The target was acyl-coenzyme A thioesterase 13, from Magnoliopsida.

Its sequence: MERPVQMAQEWLEGLGADQSGSAYDPAKPKRNEFERFSLAGLRVSRAEPGRIICHLTVPKRLADEKGKWHAGAIAAMIDNVGAASIKSCDLPIKVSVDYNISYISTAEIGEVMEIEGKVLGHKGKLSGVMVEVRRKGNGEVVAQGRQWMKATSRL

The starting minibinder: RRRRRRRRRRILRILEDLLDSFSRVDDFDSGFSSNRPNVYNQMYGFVFDEMRREVREDGDDDADEIREFRREMNEFIRERRRRRRRR

Predicted structure:
């Protein structure tokens, strides 16, 4: 596994980690509790430059009143998996400049979801990414998002 | 009560972190078009629904507390947006 790919995977899985912070990093960044809540339980199953595949069993706490995976939680998932996909190309992410989501179906508590982020291309300082959320059991698309993100030089 | 104060503090922290995450999305005009307001509304609704769930799980009278929290959340969002524009 390439170093940027490993770092992107560790970054993404770390966002939702249930540990009480990093035990021994005195300069550790402030933890974003919205991301932690939204992404808890997300596991990366495959990662390569420009492509990250994750799985999540929809937990009850992320469901809406109807027992469906909340659209806001799906949006947070798409945002962060997309960012991780770009980071796997050794590109730091600064801002999203375009963000569109299509909600095609719903997902129930207990369903296993497959979330695939794939870099579509680069234009100057911009990187385009697509994230597709599928029901693992039959491959049915639940949601699809696209982003263009401004990546800054790592120099 | 002490439980109510802790819950309120936690929810406002989550909302602040949401707004910080979304600031990364909002700082650049590249000529692209975005449905960002719709995405933001979905994320905001998620935080609000989490607050309602916690109030009910605590067994509190949720009507008055939900109204007060909604007002407080809306004011927090307005204040945060004003600080960004002064940049």
């Amino acid at each position: 596994m390439e170093r940027p790919v490993q770092m992107a995977q560790e970054w993404l899985e770390g966002l939702g980690a249930d540990q009480s912070g990093s035990a021994y990093d005195p300069a550790k960044p402030k933890r974003n509790e919205f991301e932690r809540f939204s992404l808890a339980g997300l596991r990366v199953s495959r990662a390569e430059p420009g492509r990250i595949i994750c799985h999540l069993t929809v937990p009850k706490r992320l469901a809406d009143e109807k027992g469906k995976w909340h659209a806001g939680a799906i949006a947070a998932m798409i945002d962060n998996v997309g960012a991780a996909s770009i980071k796997s190309c050794d590109l730091p992410i600064k801002v999203s400049v375009d963000y569109n989501i299509s909600y095609i179906s719903t997902a129930e508590i207990g369903e296993v979801m497959e979330i695939e982020g794939k870099v579509l291309g680069h234009k100057g300082k911009l990187s385009g990414v697509m994230v597709e959320v599928r029901r693992k059991g039959n491959g049915e698309v639940v949601a699809q998002g696209r982003q263009w993100m401004k990546a800054t030089s790592r120099l | 009560r002490r439980r109510r104060r802790r819950r309120r503090r936690r929810i406002l922290r989550i909302l602040e972190d949401l707004l910080d995450s979304f600031s990364r999305v909002d700082d650049f005009d590249s000529g692209f078009s975005s449905n960002r307001p719709n995405v933001y509304n979905q994320m905001y609704g998620f935080v609000f629904d989490e607050m309602r769930r916690e109030v009910r799980e605590d067994g509190d009278d949720d009507a008055d507390e939900i109204r007060e929290f909604r007002r407080e959340m809306n004011e927090f969002i307005r204040e945060r947006r004003r600080r960004r524009r002064r940049r």

Every structure and binding effect described here was computed, not measured.

The first candidate had phenylalanine in place of Arg10, in the binder's first helix, and was predicted to bind about as before. Neither version settled into a reliable pose, so there were no contacts to compare, and the starting sequence remained the working design.

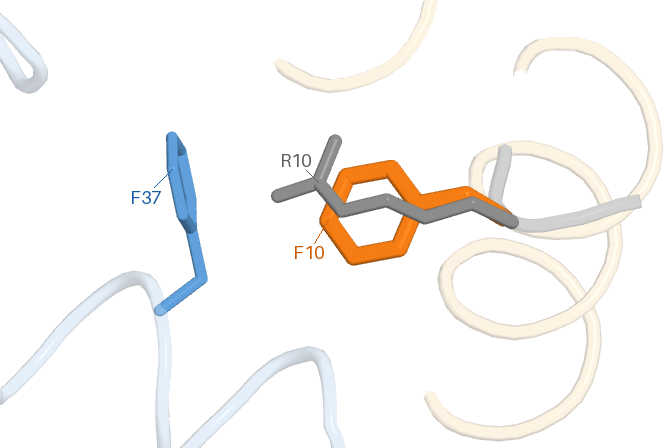
Phenylalanine in place of Arg10, with target Phe37; in close-ups the old side chain is gray, the new one orange and target residues blue. In every panel, a dashed line is a polar contact in that particular model; a bond that most other predictions lack is treated as absent in the text.

With histidine in place of Phe46, in the second helix, predicted affinity moved downward. The substitution traded a hydrophobic ring for a smaller, more polar one, but with both poses uncertain, no contact could explain the decline.

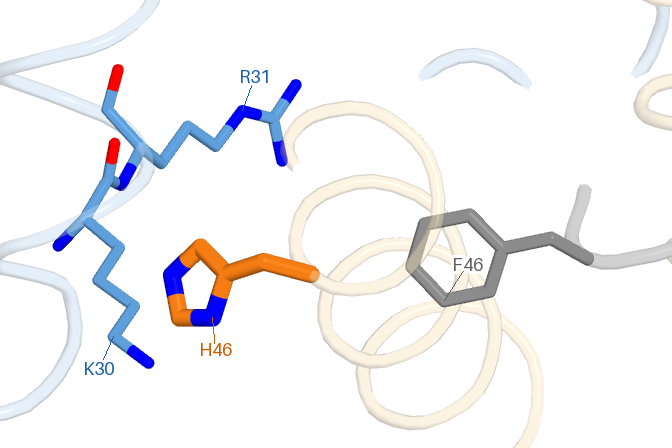
Histidine in place of Phe46, with target Lys30 and Arg31 and the old binder laid onto the new pose.

Leucine in place of Asp17, in the first helix, left a weaker predicted binder. Exchanging the acid for a hydrophobic group still gave no dependable pose, so the cause stayed unclear.

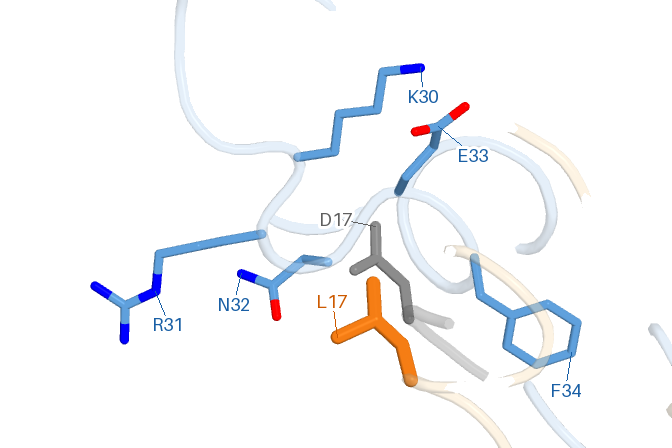
Leucine in place of Asp17, with target residues Lys30 through Phe34.

Given lysine in place of Ser21 and leucine in place of Arg24, the binder was predicted to bind more readily. A credible pose now emerged. From the first helix, Lys21 lay against target Phe34 and formed salt bridges with target Glu35 and Asp79, while Leu24 met Val95 on a target strand. Lysine suits such a spot, with a long hydrocarbon stem for the ring and a positive tip for the acids. The credit could not be divided, and both substitutions entered the working design.

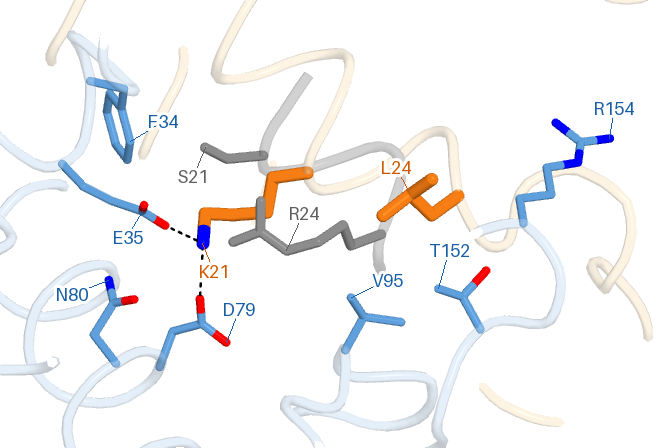
Lysine in place of Ser21 and leucine in place of Arg24, with target residues including Phe34, Glu35, Asp79 and Val95.

With phenylalanine in place of Arg10 on this new background, predicted affinity fell. The binder's arginine had sat near target Arg36, so removing it might have relieved a repulsion. Instead the pose became uncertain, which the contacts did not explain.

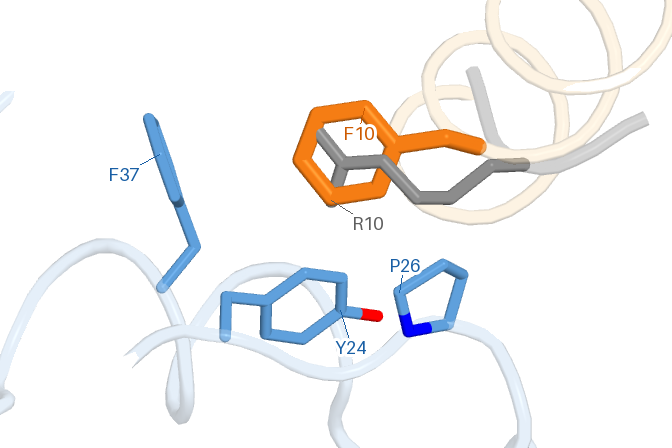
Phenylalanine in place of Arg10, with target Tyr24, Pro26 and Phe37.

Arginine in place of Lys21, aspartate in place of Asn35 and methionine in place of Val39 made for a weaker predicted binder, without a reliable pose. Lys21 had bridged the target's acids, Asn35 in the binder's loop had touched target Asn100, and Val39 in the second helix had rested on target Tyr99 and Ile101. Arginine kept the charge but changed its shape; still, any of the three could have been responsible.

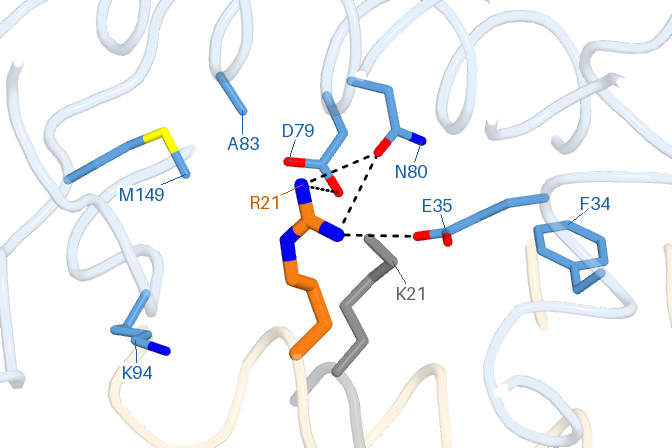
Arginine in place of Lys21, with target residues including Phe34, Glu35, Asp79 and Asn80.

Carrying methionine in place of Glu50 and isoleucine in place of Glu57, both in the second helix, the binder was expected to bind less readily. Methionine kept the glutamate's contact with target Phe37 but could not keep its salt bridge to target Arg61. Position 57 made no lasting contact either way. Elsewhere, binder Lys21 slipped off target Phe34, and binder Met43 off target Ala76. These losses may together have accounted for the decline.

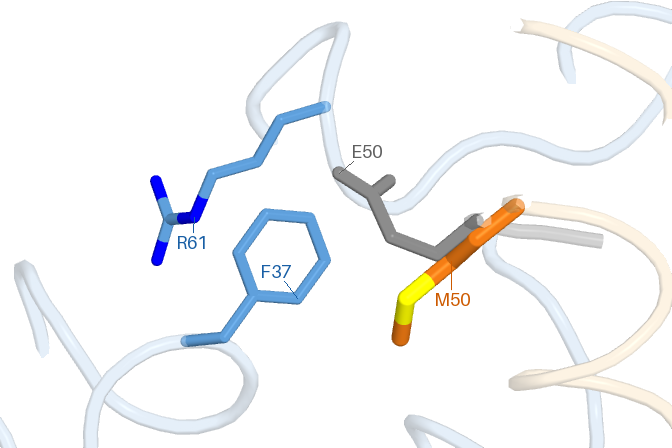
Methionine in place of Glu50, with target Phe37 and Arg61.

With glycine in place of Asp17, predicted affinity rose sharply. The aspartate had leaned on target Asn32 and hydrogen-bonded to the backbone of target Glu33. Glycine bonded to Asn32 through its own backbone, while binder Ile14 gained contact with target Phe37 and binder Lys21 fitted against target Asp79, although the binder's loop gave up some contacts. Glycine usually costs a helix stability, but here the absence of a side chain probably let the helix sit closer, which would also fit leucine's earlier result. This became the working design.

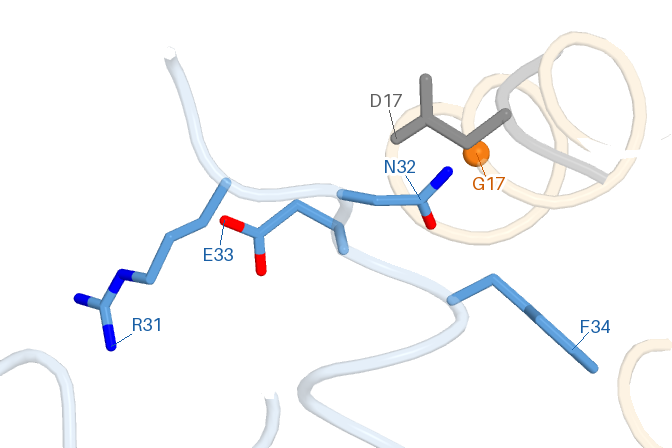
Glycine in place of Asp17, with target Arg31, Asn32, Glu33 and Phe34.

Valine in place of Gly17, together with serine in place of Asp49, left a far weaker predicted binder and no trustworthy pose. Gly17 had bonded to target Asn32, and Asp49, in the second helix, to target His70. A branched valine may have crowded the first site, and the shorter, neutral serine may have failed to hold the second.

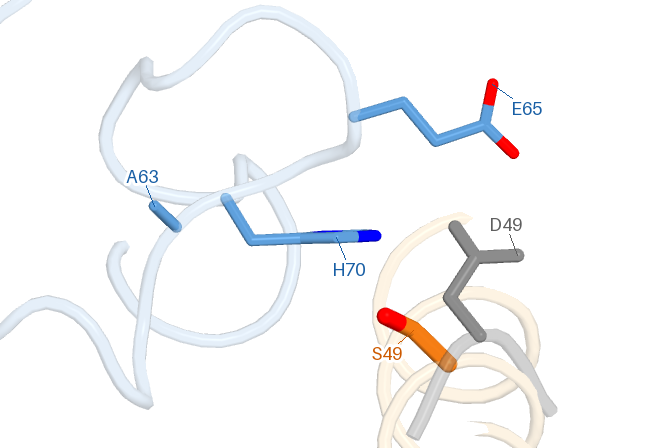
Serine in place of Asp49, with target Ala63, Glu65 and His70.

With tyrosine in place of Phe32 and methionine in place of Ser33, both in the loop, the binder was predicted to bind much as before. Tyrosine lost the phenylalanine's contact with target Val97, and position 33 stayed unengaged. Binder Asn35 and Val39 picked up contacts with target Asn100 and Ile101, perhaps compensating. The working design stood.

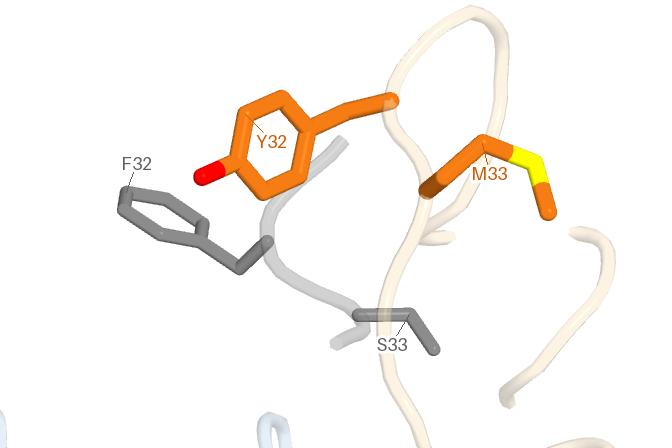
Tyrosine in place of Phe32 and methionine in place of Ser33, with the old binder laid onto the new pose.

With tyrosine in place of Phe32 and glycine in place of Met43, predicted affinity dropped steeply. Tyrosine only grazed target Val97. Met43, in the second helix, had nestled among target Phe34, Ala75 and Ala76, whereas glycine scarcely reached the surface, and new contacts from binder Lys21 did not make up the difference. Since tyrosine had been tolerated in the previous candidate, emptying this hydrophobic niche was the likelier cause.

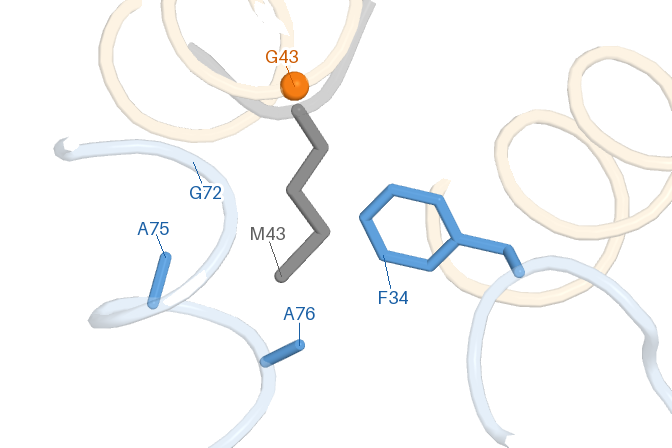
Glycine in place of Met43, with target Phe34, Gly72, Ala75 and Ala76.

Tyrosine in place of Ile14, valine in place of Asn35 and glutamate in place of Arg53 produced a much weaker predicted binder, with an uncertain pose. Ile14 had fitted against target Glu33, Phe34 and Phe37, where a bulky phenol might not. Asn35 had been marginal, while Arg53, in the second helix, had hydrogen-bonded to the backbone of target Arg61. Crowding and charge reversal were both plausible explanations.

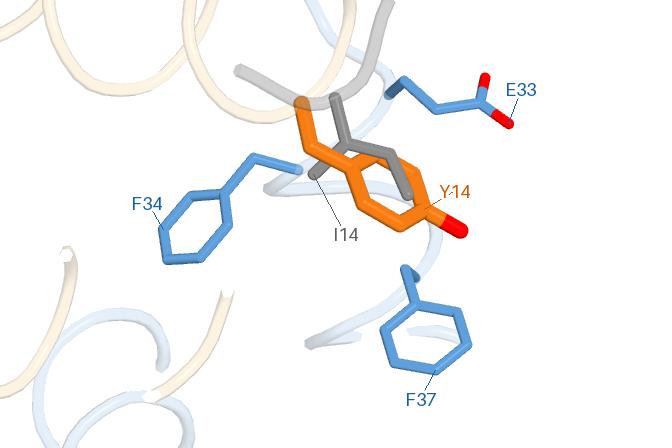
Tyrosine in place of Ile14, with target Glu33, Phe34 and Phe37.

Given leucine in place of Ile14, alanine in place of Gln42 and asparagine in place of Gly45, the binder was expected to bind about equally well. Leucine, similar in size and character, kept target Glu33 and Phe37 but lost Phe34. Positions 42 and 45, in the second helix, only brushed the region around target His70 before and after, which may be why they tolerated change. None was carried forward.

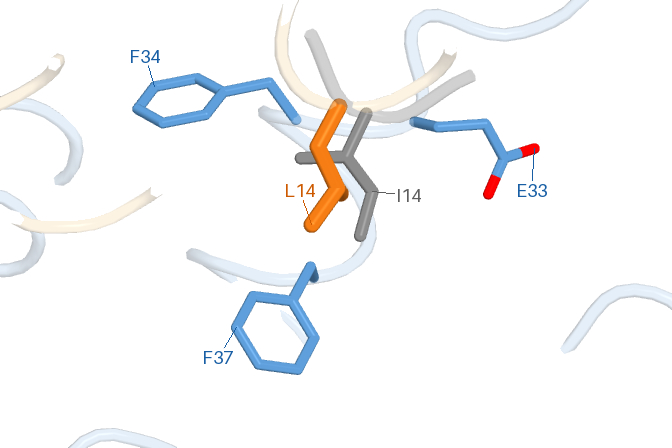
Leucine in place of Ile14, with target Glu33, Phe34 and Phe37.

With glutamine in place of Phe32, valine in place of Gln42 and threonine in place of Val47, predicted affinity fell a long way, and the pose was no longer reliable. Gln42 had been peripheral, but Phe32 had covered target Val97, and Val47, in the second helix, had touched target Phe34. Making both hydrophobic contacts polar at once was a reasonable, though unproven, explanation.

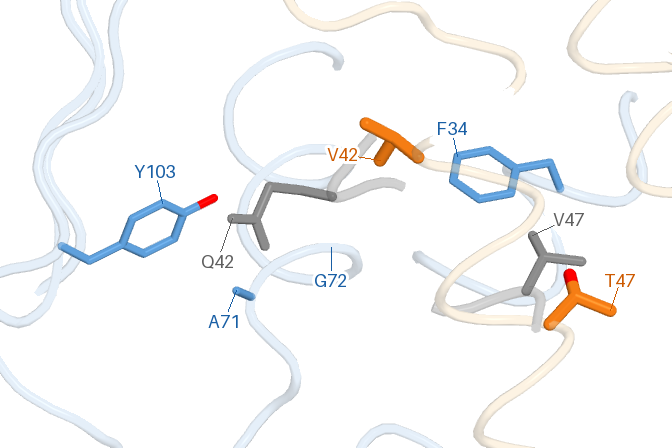
Valine in place of Gln42 and threonine in place of Val47, laid onto the earlier pose, with target Phe34, Ala71, Gly72 and Tyr103.

Aspartate in place of Ser23 and histidine in place of Glu50 left a stronger predicted binder. Position 23, in the first helix, made no lasting contact either way. Histidine, like glutamate, lay against target Phe37, and its ring may have suited that aromatic neighbour better. Elsewhere, binder Glu16 gained a salt bridge to target Lys30, binder Phe32 reached target Leu126, and binder Arg53 bonded to the backbone of target Lys60. Neither substitution was isolated, and both joined the working design.

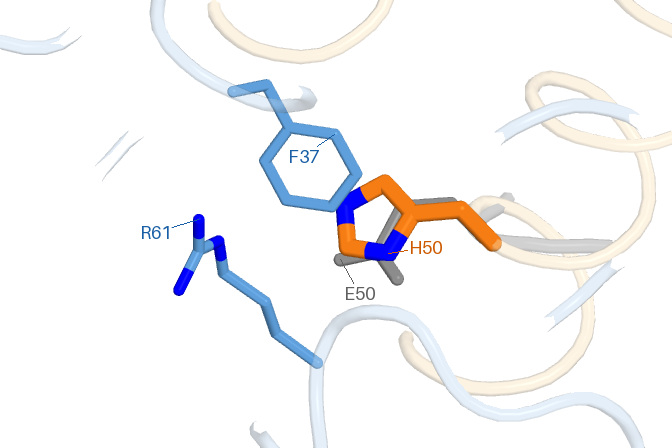
Histidine in place of Glu50, with target Phe37 and Arg61.

With isoleucine in place of Arg13, the binder was predicted to bind far less readily. The arginine had lain against target Glu33, a natural neighbour for a positive side chain, and isoleucine held no steady contact. Binder Glu16 also lost its salt bridge to target Lys30, and binder Gly17 its bond to target Asn32. Arg13 thus seemed to hold this stretch of the first helix in position.

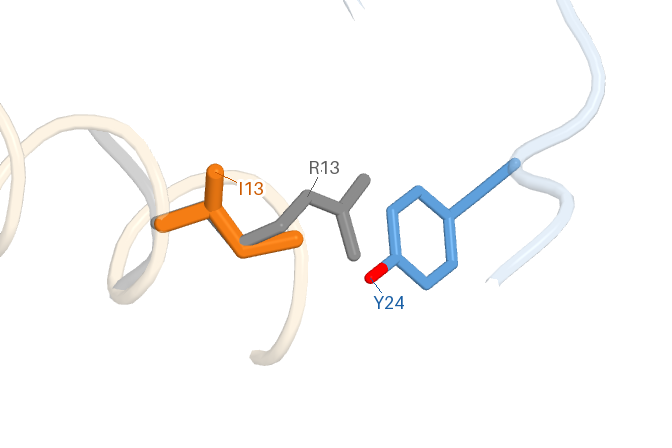
Isoleucine in place of Arg13, with target Tyr24 and the old binder laid onto the new pose.

With phenylalanine in place of Arg10, alanine in place of Gln42 and methionine in place of Arg53, predicted affinity moved upward. Where Arg10 had made no lasting contact, phenylalanine met the ring of target Phe37. Alanine gave up the glutamine's hydrogen bond to target Tyr103. Methionine exchanged the arginine's bonds to the backbone of target Lys60 and Ala63 for contact with target Asp64 and Glu65. The aromatic pairing may have helped, but Phe10 alone had been neutral or harmful earlier, so any benefit presumably depended on its surroundings. All three were kept.

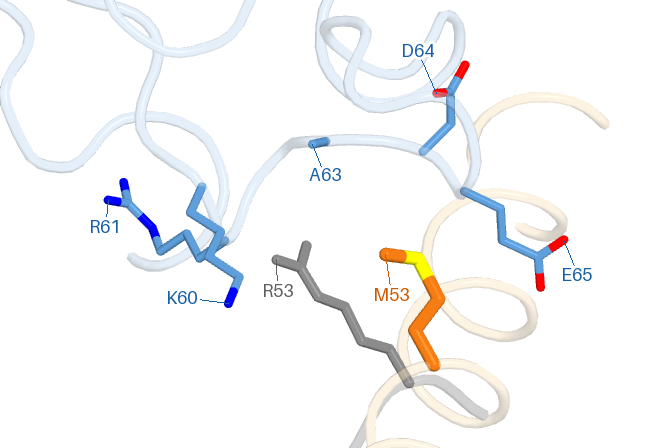
Methionine in place of Arg53, with target Lys60, Arg61, Ala63, Asp64 and Glu65.

That candidate was the best overall, with a confidently modelled interface and far better predicted binding than the start. It carried Phe10, Gly17, Lys21, Asp23, Leu24, Ala42, His50 and Met53.

Its sequence: RRRRRRRRRFILRILEGLLDKFDLVDDFDSGFSSNRPNVYNAMYGFVFDHMRMEVREDGDDDADEIREFRREMNEFIRERRRRRRRR

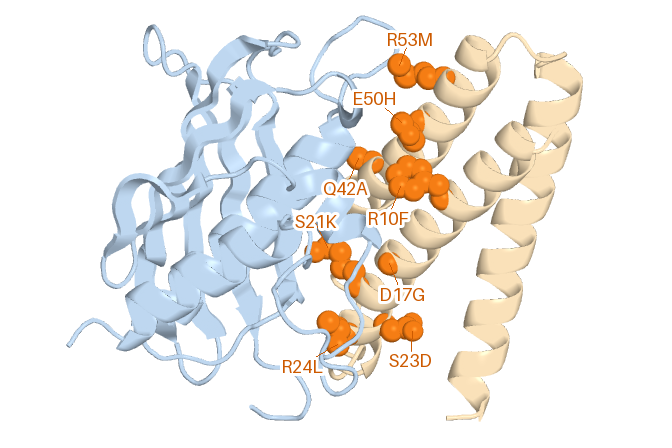
The final complex, with the target pale blue, the binder pale orange and side chains that differ from the start as orange spheres.

So what did this target want? The predictions favored hydrophobic and aromatic cover for its Phe34 and Phe37, supplied by binder Phe10, Ile14, Leu18, Met43, Phe46, Val47 and His50. Binder Phe32, Arg36 and Val39 extended the interface along the target strand from Val97 to Ile101. Around that core, the predictions favored matched polar partners: binder Lys21 for target Glu35 and Asp79, Arg13 for target Glu33, Glu16 for target Lys30, Asp49 for target His70, Arg52 and Arg56 for target Glu65, and Glu57 for target Lys60. At binder position 17 they favored glycine, whose backbone bonded to target Asn32.

The clearest things to avoid were a side chain at binder position 17 and the loss of Arg13. Less certainly, since those substitutions came in groups, the predictions also argued against emptying position 43, putting a bulky ring at 14, and making 32 and 47 polar.